Scientist: The binder covers a mostly helical, highly charged surface on a DUF4287 domain-containing protein from Pedobacter sp. KBW06. It is a nanobody, numbered sequentially along its chain.

Target: MSFQAYLKTIKEKTGLGPVDFKKIADEKGFSENGQLKTNIKATEIVNWLKQDFELGHGHAMAVYALLKGIKDEKSA

Starting binder: QVQLVESGGGSAQPGGSLRLSCAVSGSISSFYVAGWFRQAPGKQRELVARIRREDGSTNYADSVKGRFTISRDNGWNTVYLQSNSLKPEDSAVYYCNVLLKRSGSPSYTPYWGQGTQVTVSS

A model of the two together, with the target as the first chain:
């Protein structure tokens, strides 16, 4: 599944996109200016997204990749 | 505590309309987004509509575009879903969902209502 397909499904399931998840993560204390703090583990992000947004593992990892800076909303 | 109470559900004929309301109460410092989801028997819960506090922008599921309108009062005490041109396929339990901060809390947390049944006769 392409990264854009993950983002499409996330938007369909939650109504939220990359900007939203960055803002929410900043407010949660997981990130600063949309970038994950160095002490935050992938498992913490995945568990948060599964719990609060009912995302599956692959979709939660896609949001993690956004927050980690590995991917952005233009990534293929 | 934060509570969401949906109302306005019920039965409708095809082509009819219903206006759903979601009363939000509690000690709330700010809202991020509000929305409506629905779940039919045997199906996954799906997004119907969202509205953002910051700029009022909305998102709709393709299946309801042009027929449903999400809105809210100025104080975000009530979120609405105006559901027009109803079809039997719109029959579901409709849930209000908000992402908000409680007073004294540093972070946005999702809250869900208990749901209101919408039934459109076939």
């Amino acid at each position: 599944m392409s990264f854009q397909a993950y983002l499409k499904t996330i938007k369909e399931k939650t109504g939220l996109g990359p900007v939203d998840f960055k803002k929410i993560a900043d407010e949660k204390g997981f990130s600063e200016n949309g970038q994950l703090k160095t002490n935050i583990k992938a498992t913490e992000i995945v568990n948060w997204l599964k719990q609060d947004f009912e995302l599956g593992h692959g979709h939660a990892m896609a949001v993690y990749a956004l927050l980690k800076g590995i991917k952005d909303e233009k990534s293929a | 505590q934060v509570q969401l109470v949906e109302s306005g559900g019920g039965s409708a004929q095809p082509g009819g309309s219903l206006r759903l309301s979601c009363a939000v109460s509690g000690s709330i410092s700010s809202f991020y987004v509000a929305g409506w989801f629905r779940q039919a028997p045997g199906k996954q819960r799906e997004l119907v509509a969202r509205i953002r506090r910051e700029d009022g922008s909305t998102n709709y599921a393709d299946s309801v575009k042009g027929r449903f309108t999400i809105s809210r009062d100025n104080g975000w005490n009530t979120v609405y879903l105006q559901s027009n041109s109803l079809k039997p396929e719109d029959s579901a339990v409709y849930y209000c969902n908000v992402l908000l901060k409680r007073s004294g809390s540093p972070s946005y947390t999702p809250y869900w209502g208990q749901g209101t049944q919408v039934t459109v006769s076939s």

Colleague: That surface includes helical stretches at target residues 11–14, 20–28 and 52–53, plus the loop residues Gly15, Leu16 and Glu54. All structures and binding outcomes here come from computation, and none is a measurement. Each design is compared with the reference, the best so far, beginning with the starting binder.

Scientist: What does the replacement P106I do in the binder's CDR3?

Colleague: Predicted binding is essentially unchanged, so the reference stays. Proline and isoleucine both only graze target Glu27, leaving the new side chain little to work with.

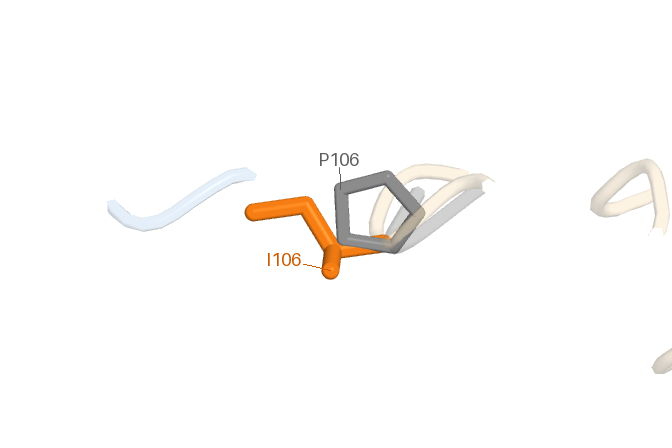
P106I, with no target residue near enough to draw; close-ups show old side chains in gray, new ones in orange and target residues in blue. Only one of the repeated predictions is pictured each time, with dashes for its possible hydrogen bonds; some don't hold up in repeat predictions, and the text doesn't count them.

Scientist: And V33W, in CDR1?

Colleague: It is predicted to impair binding greatly. Valine lightly touches target Leu16, while with tryptophan the binder has no reliable placement. The bulky indole may simply not fit there.

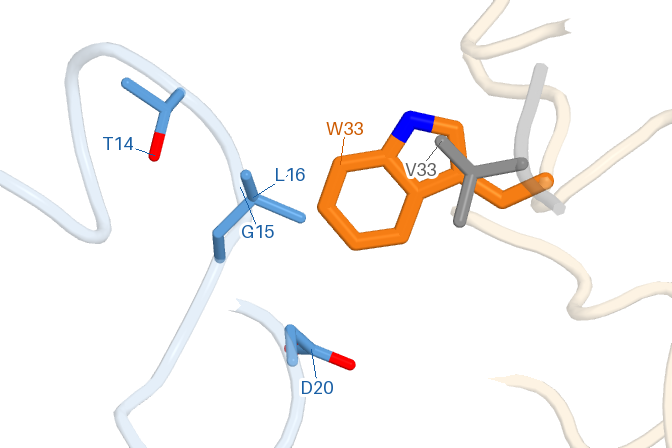
V33W with target Thr14, Gly15, Leu16 and Asp20.

Scientist: What about Y108M, in CDR3?

Colleague: Predicted binding is much weaker. Tyrosine rests against target Glu27, and the methionine design has no dependable pose. A flexible chain may be a poor substitute for a flat, rigid ring.

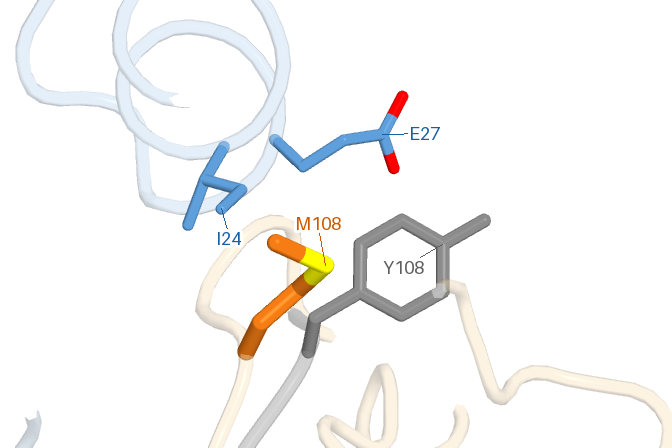
Y108M, laid onto the reference pose, with target Ile24 and Glu27.

Scientist: How does Y32H fare in CDR1?

Colleague: It is predicted to impair binding severely. Tyrosine hydrogen-bonds to target Asp20 and lies against both Asp20 and Lys23. Histidine keeps the hydrogen bond but packs only against Lys23, and binder Glu54 loses its salt bridge to that lysine. Binder Arg50 gains a hydrogen bond to the target's Gly15 backbone but nears the like-charged Lys11. The Asp20 hydrogen bond alone seems insufficient.

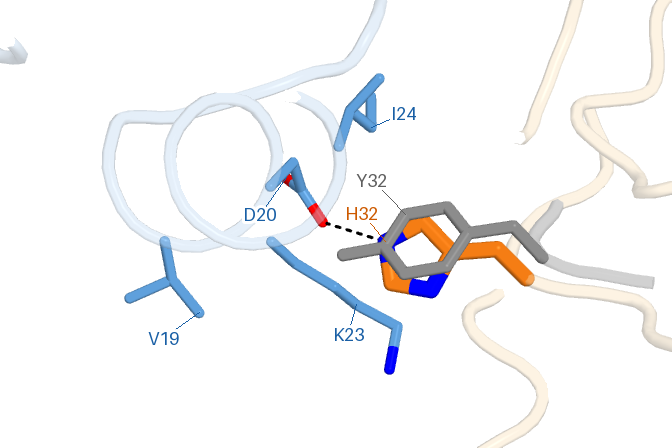
Y32H with target Val19, Asp20, Lys23 and Ile24.

Scientist: And Y32N?

Colleague: Predicted binding is far weaker, with no trustworthy pose. Asparagine can form hydrogen bonds, but probably lacks the reach and surface that tyrosine offers target Asp20 and Lys23.

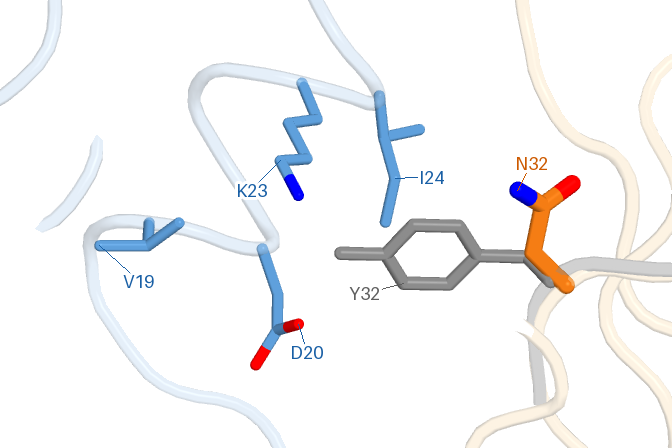
Y32N, laid onto the reference pose, with target Val19, Asp20, Lys23 and Ile24.

Scientist: What happens with S107L, in CDR3?

Colleague: The replacement is predicted to impair binding sharply. Serine sits against target Lys28, whereas leucine leaves the binder's placement uncertain. A small polar residue may suit this charged neighborhood better.

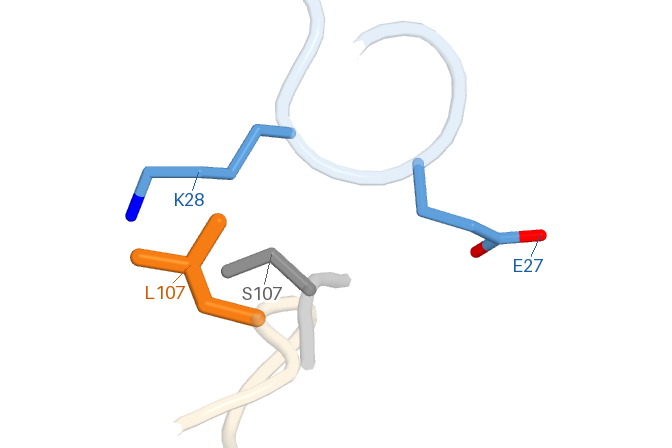
S107L with target Glu27 and Lys28.

Scientist: And L100A, in the same loop?

Colleague: Predicted binding is stronger, and this design becomes the reference. Neither leucine nor alanine touches the target consistently, so contacts don't explain the gain. An effect on loop shape is possible.

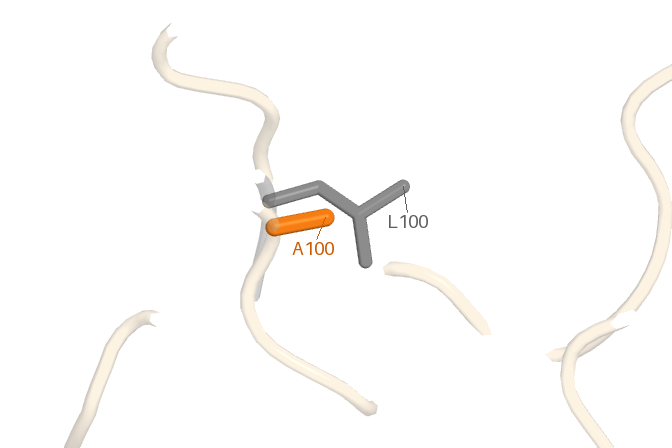
L100A, with no target residue near enough to draw.

Scientist: What does Y32R/R52K do, across CDR1 and CDR2?

Colleague: The pair is predicted to impair binding greatly. In the reference, binder Tyr32 hydrogen-bonds to target Asp20 and covers Asp20, Lys23 and Ile24. Binder Arg52 forms a salt bridge with Asp20, despite lying near target Lys11. The new design has no reliable pose. Both partners of Asp20 change together, so neither can be singled out.

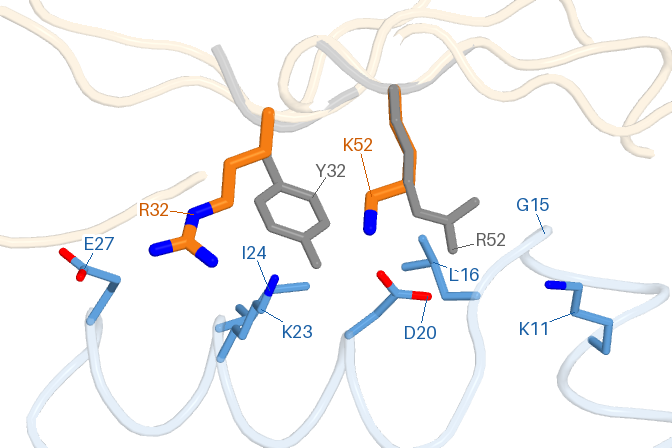
Y32R/R52K, laid onto the reference pose, with target residues including Lys11, Asp20, Lys23 and Ile24.

Scientist: How about L99K, in CDR3?

Colleague: Predicted binding is much weaker. Leucine nestles against target Ile24 and Phe53, and lysine yields no convincing placement. Burying a charge against these hydrophobic residues would probably cost it favorable interactions with water.

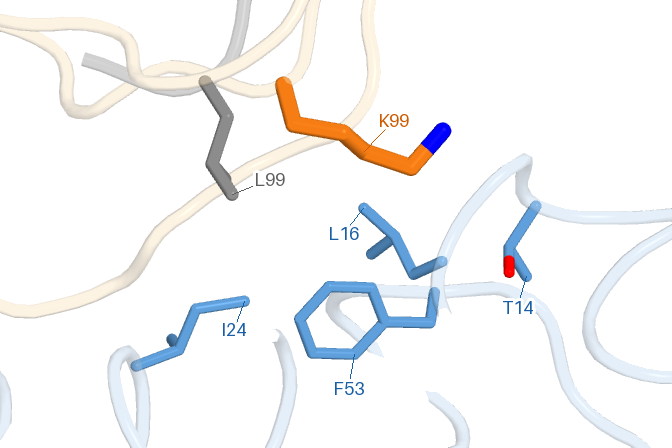
L99K with target Thr14, Leu16, Ile24 and Phe53.

Scientist: And Y32K/E54I, in CDR1 and CDR2?

Colleague: Together they are predicted to impair binding severely, and the pose is uncertain. The design gives up the tyrosine ring and binder Glu54's salt bridge to target Lys23. The new lysine might also repel Lys23, but these effects can't be separated.

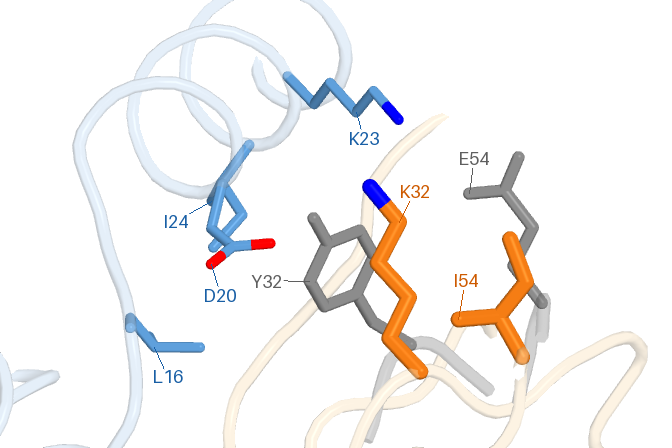
Y32K/E54I with target Leu16, Asp20, Lys23 and Ile24.

Scientist: What about L99I?

Colleague: Predicted binding is about the same, so Leu99 stays. Isoleucine keeps target Ile24 and trades Phe53 for Leu16. Binder Pro110 picks up Phe53 and binder Leu47 meets target Gly15, while binder Glu54 loses its salt bridge. The hydrophobic patch remains covered, which may explain why either shape is tolerated.

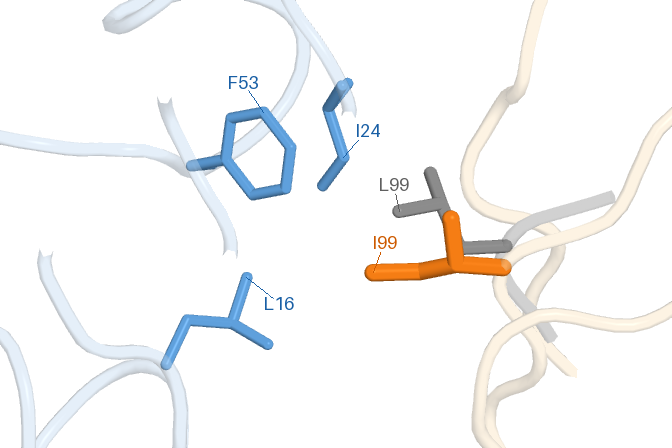
L99I with target Leu16, Ile24 and Phe53.

Scientist: And P106Y?

Colleague: It is predicted to leave binding much as it is, and isn't kept. Like proline, tyrosine only brushes target Glu27. Binder Ser107 loses contact with target Lys28 at no evident cost.

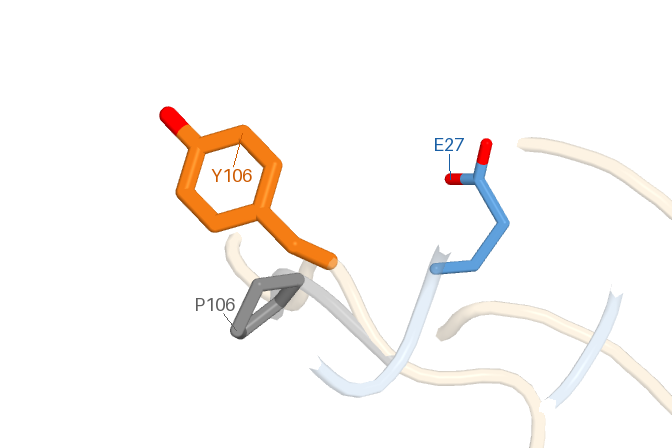
P106Y with target Glu27.

Scientist: What does Y32H do now that the binder has Ala100?

Colleague: Predicted binding is again far weaker. Histidine keeps the hydrogen bond and contacts with target Asp20 and Lys23, but loses Ile24. The binder shifts: its Phe37 meets target Thr14, and its Leu47 touches target Glu12 and forms a backbone hydrogen bond with it. Meanwhile binder Arg50 loses its hydrogen bond to the Thr14 backbone, and binder Glu54 its salt bridge. Tyrosine's larger ring may help hold the binder in register.

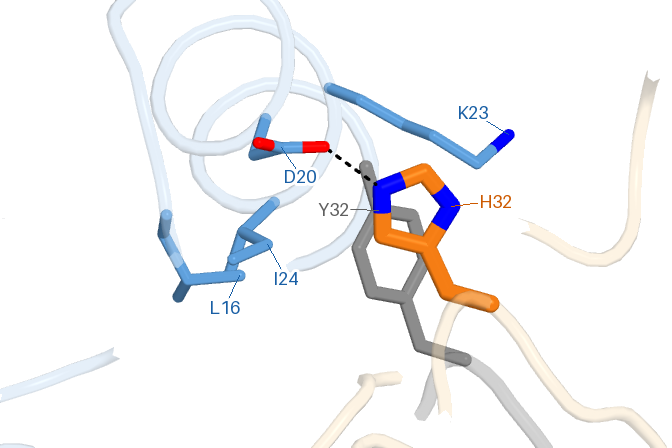
Y32H with target Leu16, Asp20, Lys23 and Ile24.

Scientist: How does S107L/Y108S fare?

Colleague: This design is predicted to impair binding greatly. Leu107 still touches target Lys28, and Ser108 hydrogen-bonds to target Glu27 where tyrosine lay against it. Binder Leu47 and Arg50 also gain contact with target Gly15. These additions apparently fail to compensate, though either replacement could be responsible.

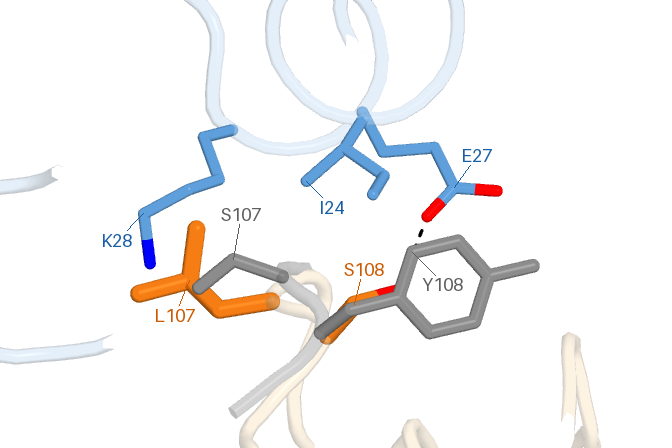
S107L/Y108S with target Ile24, Glu27 and Lys28.

Scientist: And Y108V alone?

Colleague: Predicted binding is much weaker, and no dependable pose emerges. Valine is hydrophobic, but probably too short to reproduce tyrosine's contact with target Glu27.

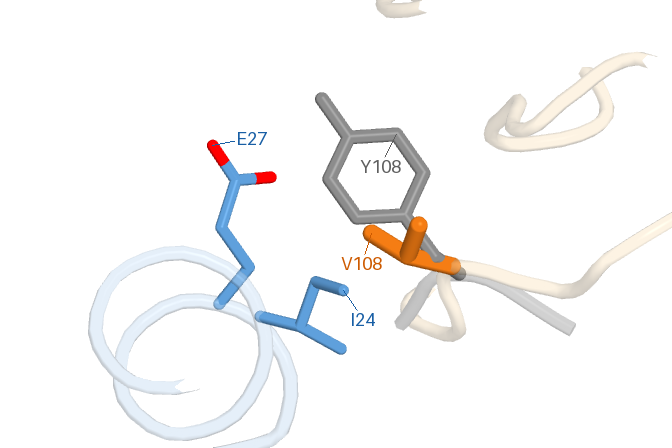
Y108V with target Ile24 and Glu27.

Scientist: What about P106T/T109D, both in CDR3?

Colleague: The pair is predicted to improve binding, giving a new reference. Threonine at 106 only skims target Glu27, as proline does. At 109, threonine has no lasting contact, whereas aspartate forms a salt bridge with target Lys28, although it also approaches the like-charged target Asp52. That bridge is a plausible cause, but no design isolates it.

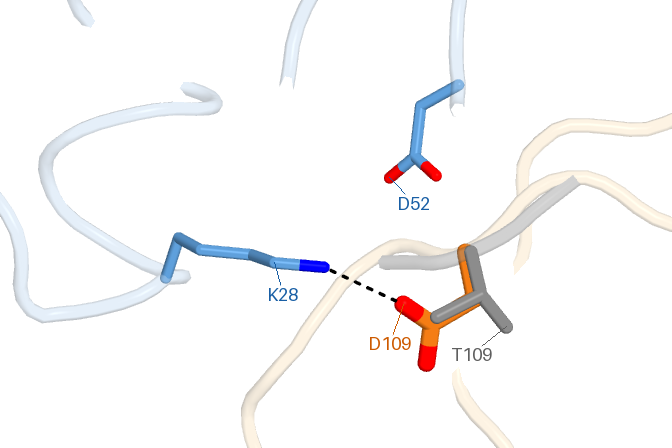
T109D with target Lys28 and Asp52.

Scientist: And N59Y, in CDR2?

Colleague: Predicted binding is stronger, and this becomes the reference. Asparagine touches only target Gly15, while tyrosine extends across Lys11, Glu12 and Gly15. Binder Leu47 also gains contact with target Thr14. Glycine leaves the backbone accessible, and lysine and glutamate have nonpolar stems, so this area probably suits a broad ring.

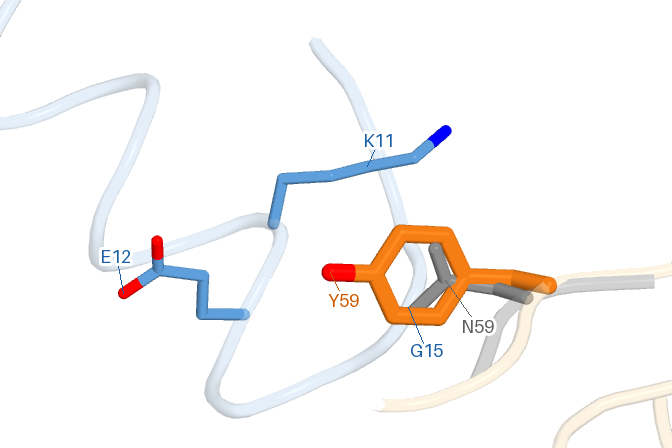
N59Y with target Lys11, Glu12 and Gly15.

Scientist: What does Y108Q do?

Colleague: It is predicted to impair binding sharply. In this reference, tyrosine lies against target Ile24 and Glu27, and glutamine retains only Glu27. As with methionine, serine and valine, the missing ring is a likely explanation.

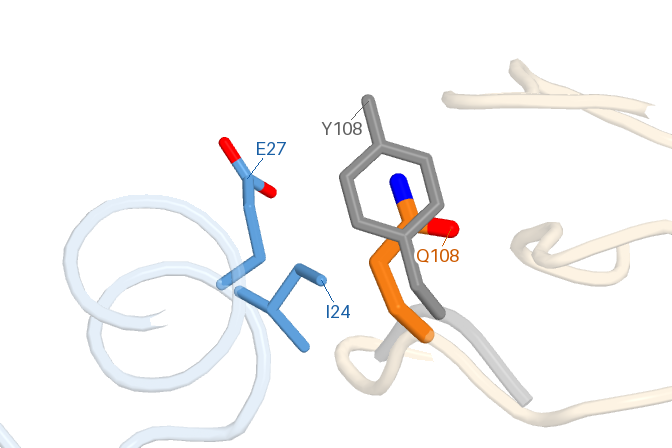
Y108Q with target Ile24 and Glu27.

Scientist: And R52E/E54N, in CDR2?

Colleague: Predicted binding is far weaker. Binder Glu52 puts a negative charge beside target Asp20 where arginine formed a salt bridge, and binder Asn54 loses the bridge to target Lys23. Binder Phe37 gains contact with target Thr14 and Gly15, and binder Arg45 bonds to the target's Lys13 backbone. However, binder Leu47 leaves Lys13 and Thr14, and binder Arg50 loses its Thr14 hydrogen bond. Disrupted charge pairing probably outweighs relieving the repulsion between binder Arg52 and target Lys11, though each replacement's share is unknown.

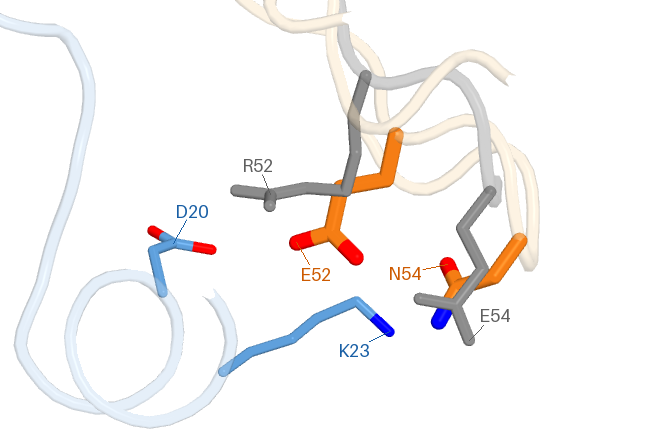
R52E/E54N with target Asp20 and Lys23.

Scientist: Which design is best overall?

Colleague: The one carrying N59Y/L100A/P106T/T109D. Its predicted binding is much stronger than the starting binder's, and its interface is modelled with confidence.

Final binder: QVQLVESGGGSAQPGGSLRLSCAVSGSISSFYVAGWFRQAPGKQRELVARIRREDGSTYYADSVKGRFTISRDNGWNTVYLQSNSLKPEDSAVYYCNVLAKRSGSTSYDPYWGQGTQVTVSS

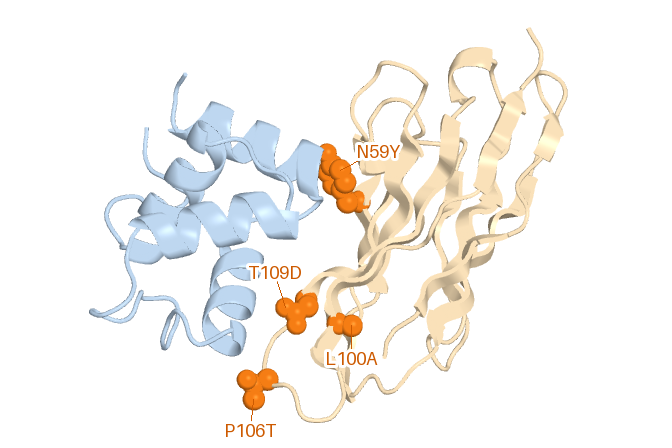
The final complex, with the target in pale blue, the binder in pale orange and side chains that differ from the start as orange spheres.

Scientist: So what does this target want from a binder?

Colleague: The predictions favor a hydrophobic core framed by tyrosines and matched charges. Binder position 99 takes leucine or isoleucine against the target's Leu16, Ile24 and Phe53 patch. Binder Tyr32 covers target Asp20, Lys23 and Ile24, binder Tyr108 covers target Ile24 and Glu27, and binder Tyr59 adds coverage around target Gly15.

Around these, the favored design pairs binder Arg52 with target Asp20, binder Glu54 with target Lys23, binder Lys101 with target Glu27, binder Asp109 with target Lys28, and binder Arg45 with target Glu54, though none of these pairs is tested alone. Binder Arg50 holds the target's Thr14 backbone. On the binder, the predictions also favor Val33, Ser107 and Ala100, while position 106 tolerates varied side chains.

They argue against removing the tyrosines at 32 or 108, adding bulk at 33 or 107, putting lysine at 99, or giving up the charge pairings at binder positions 52 and 54 together.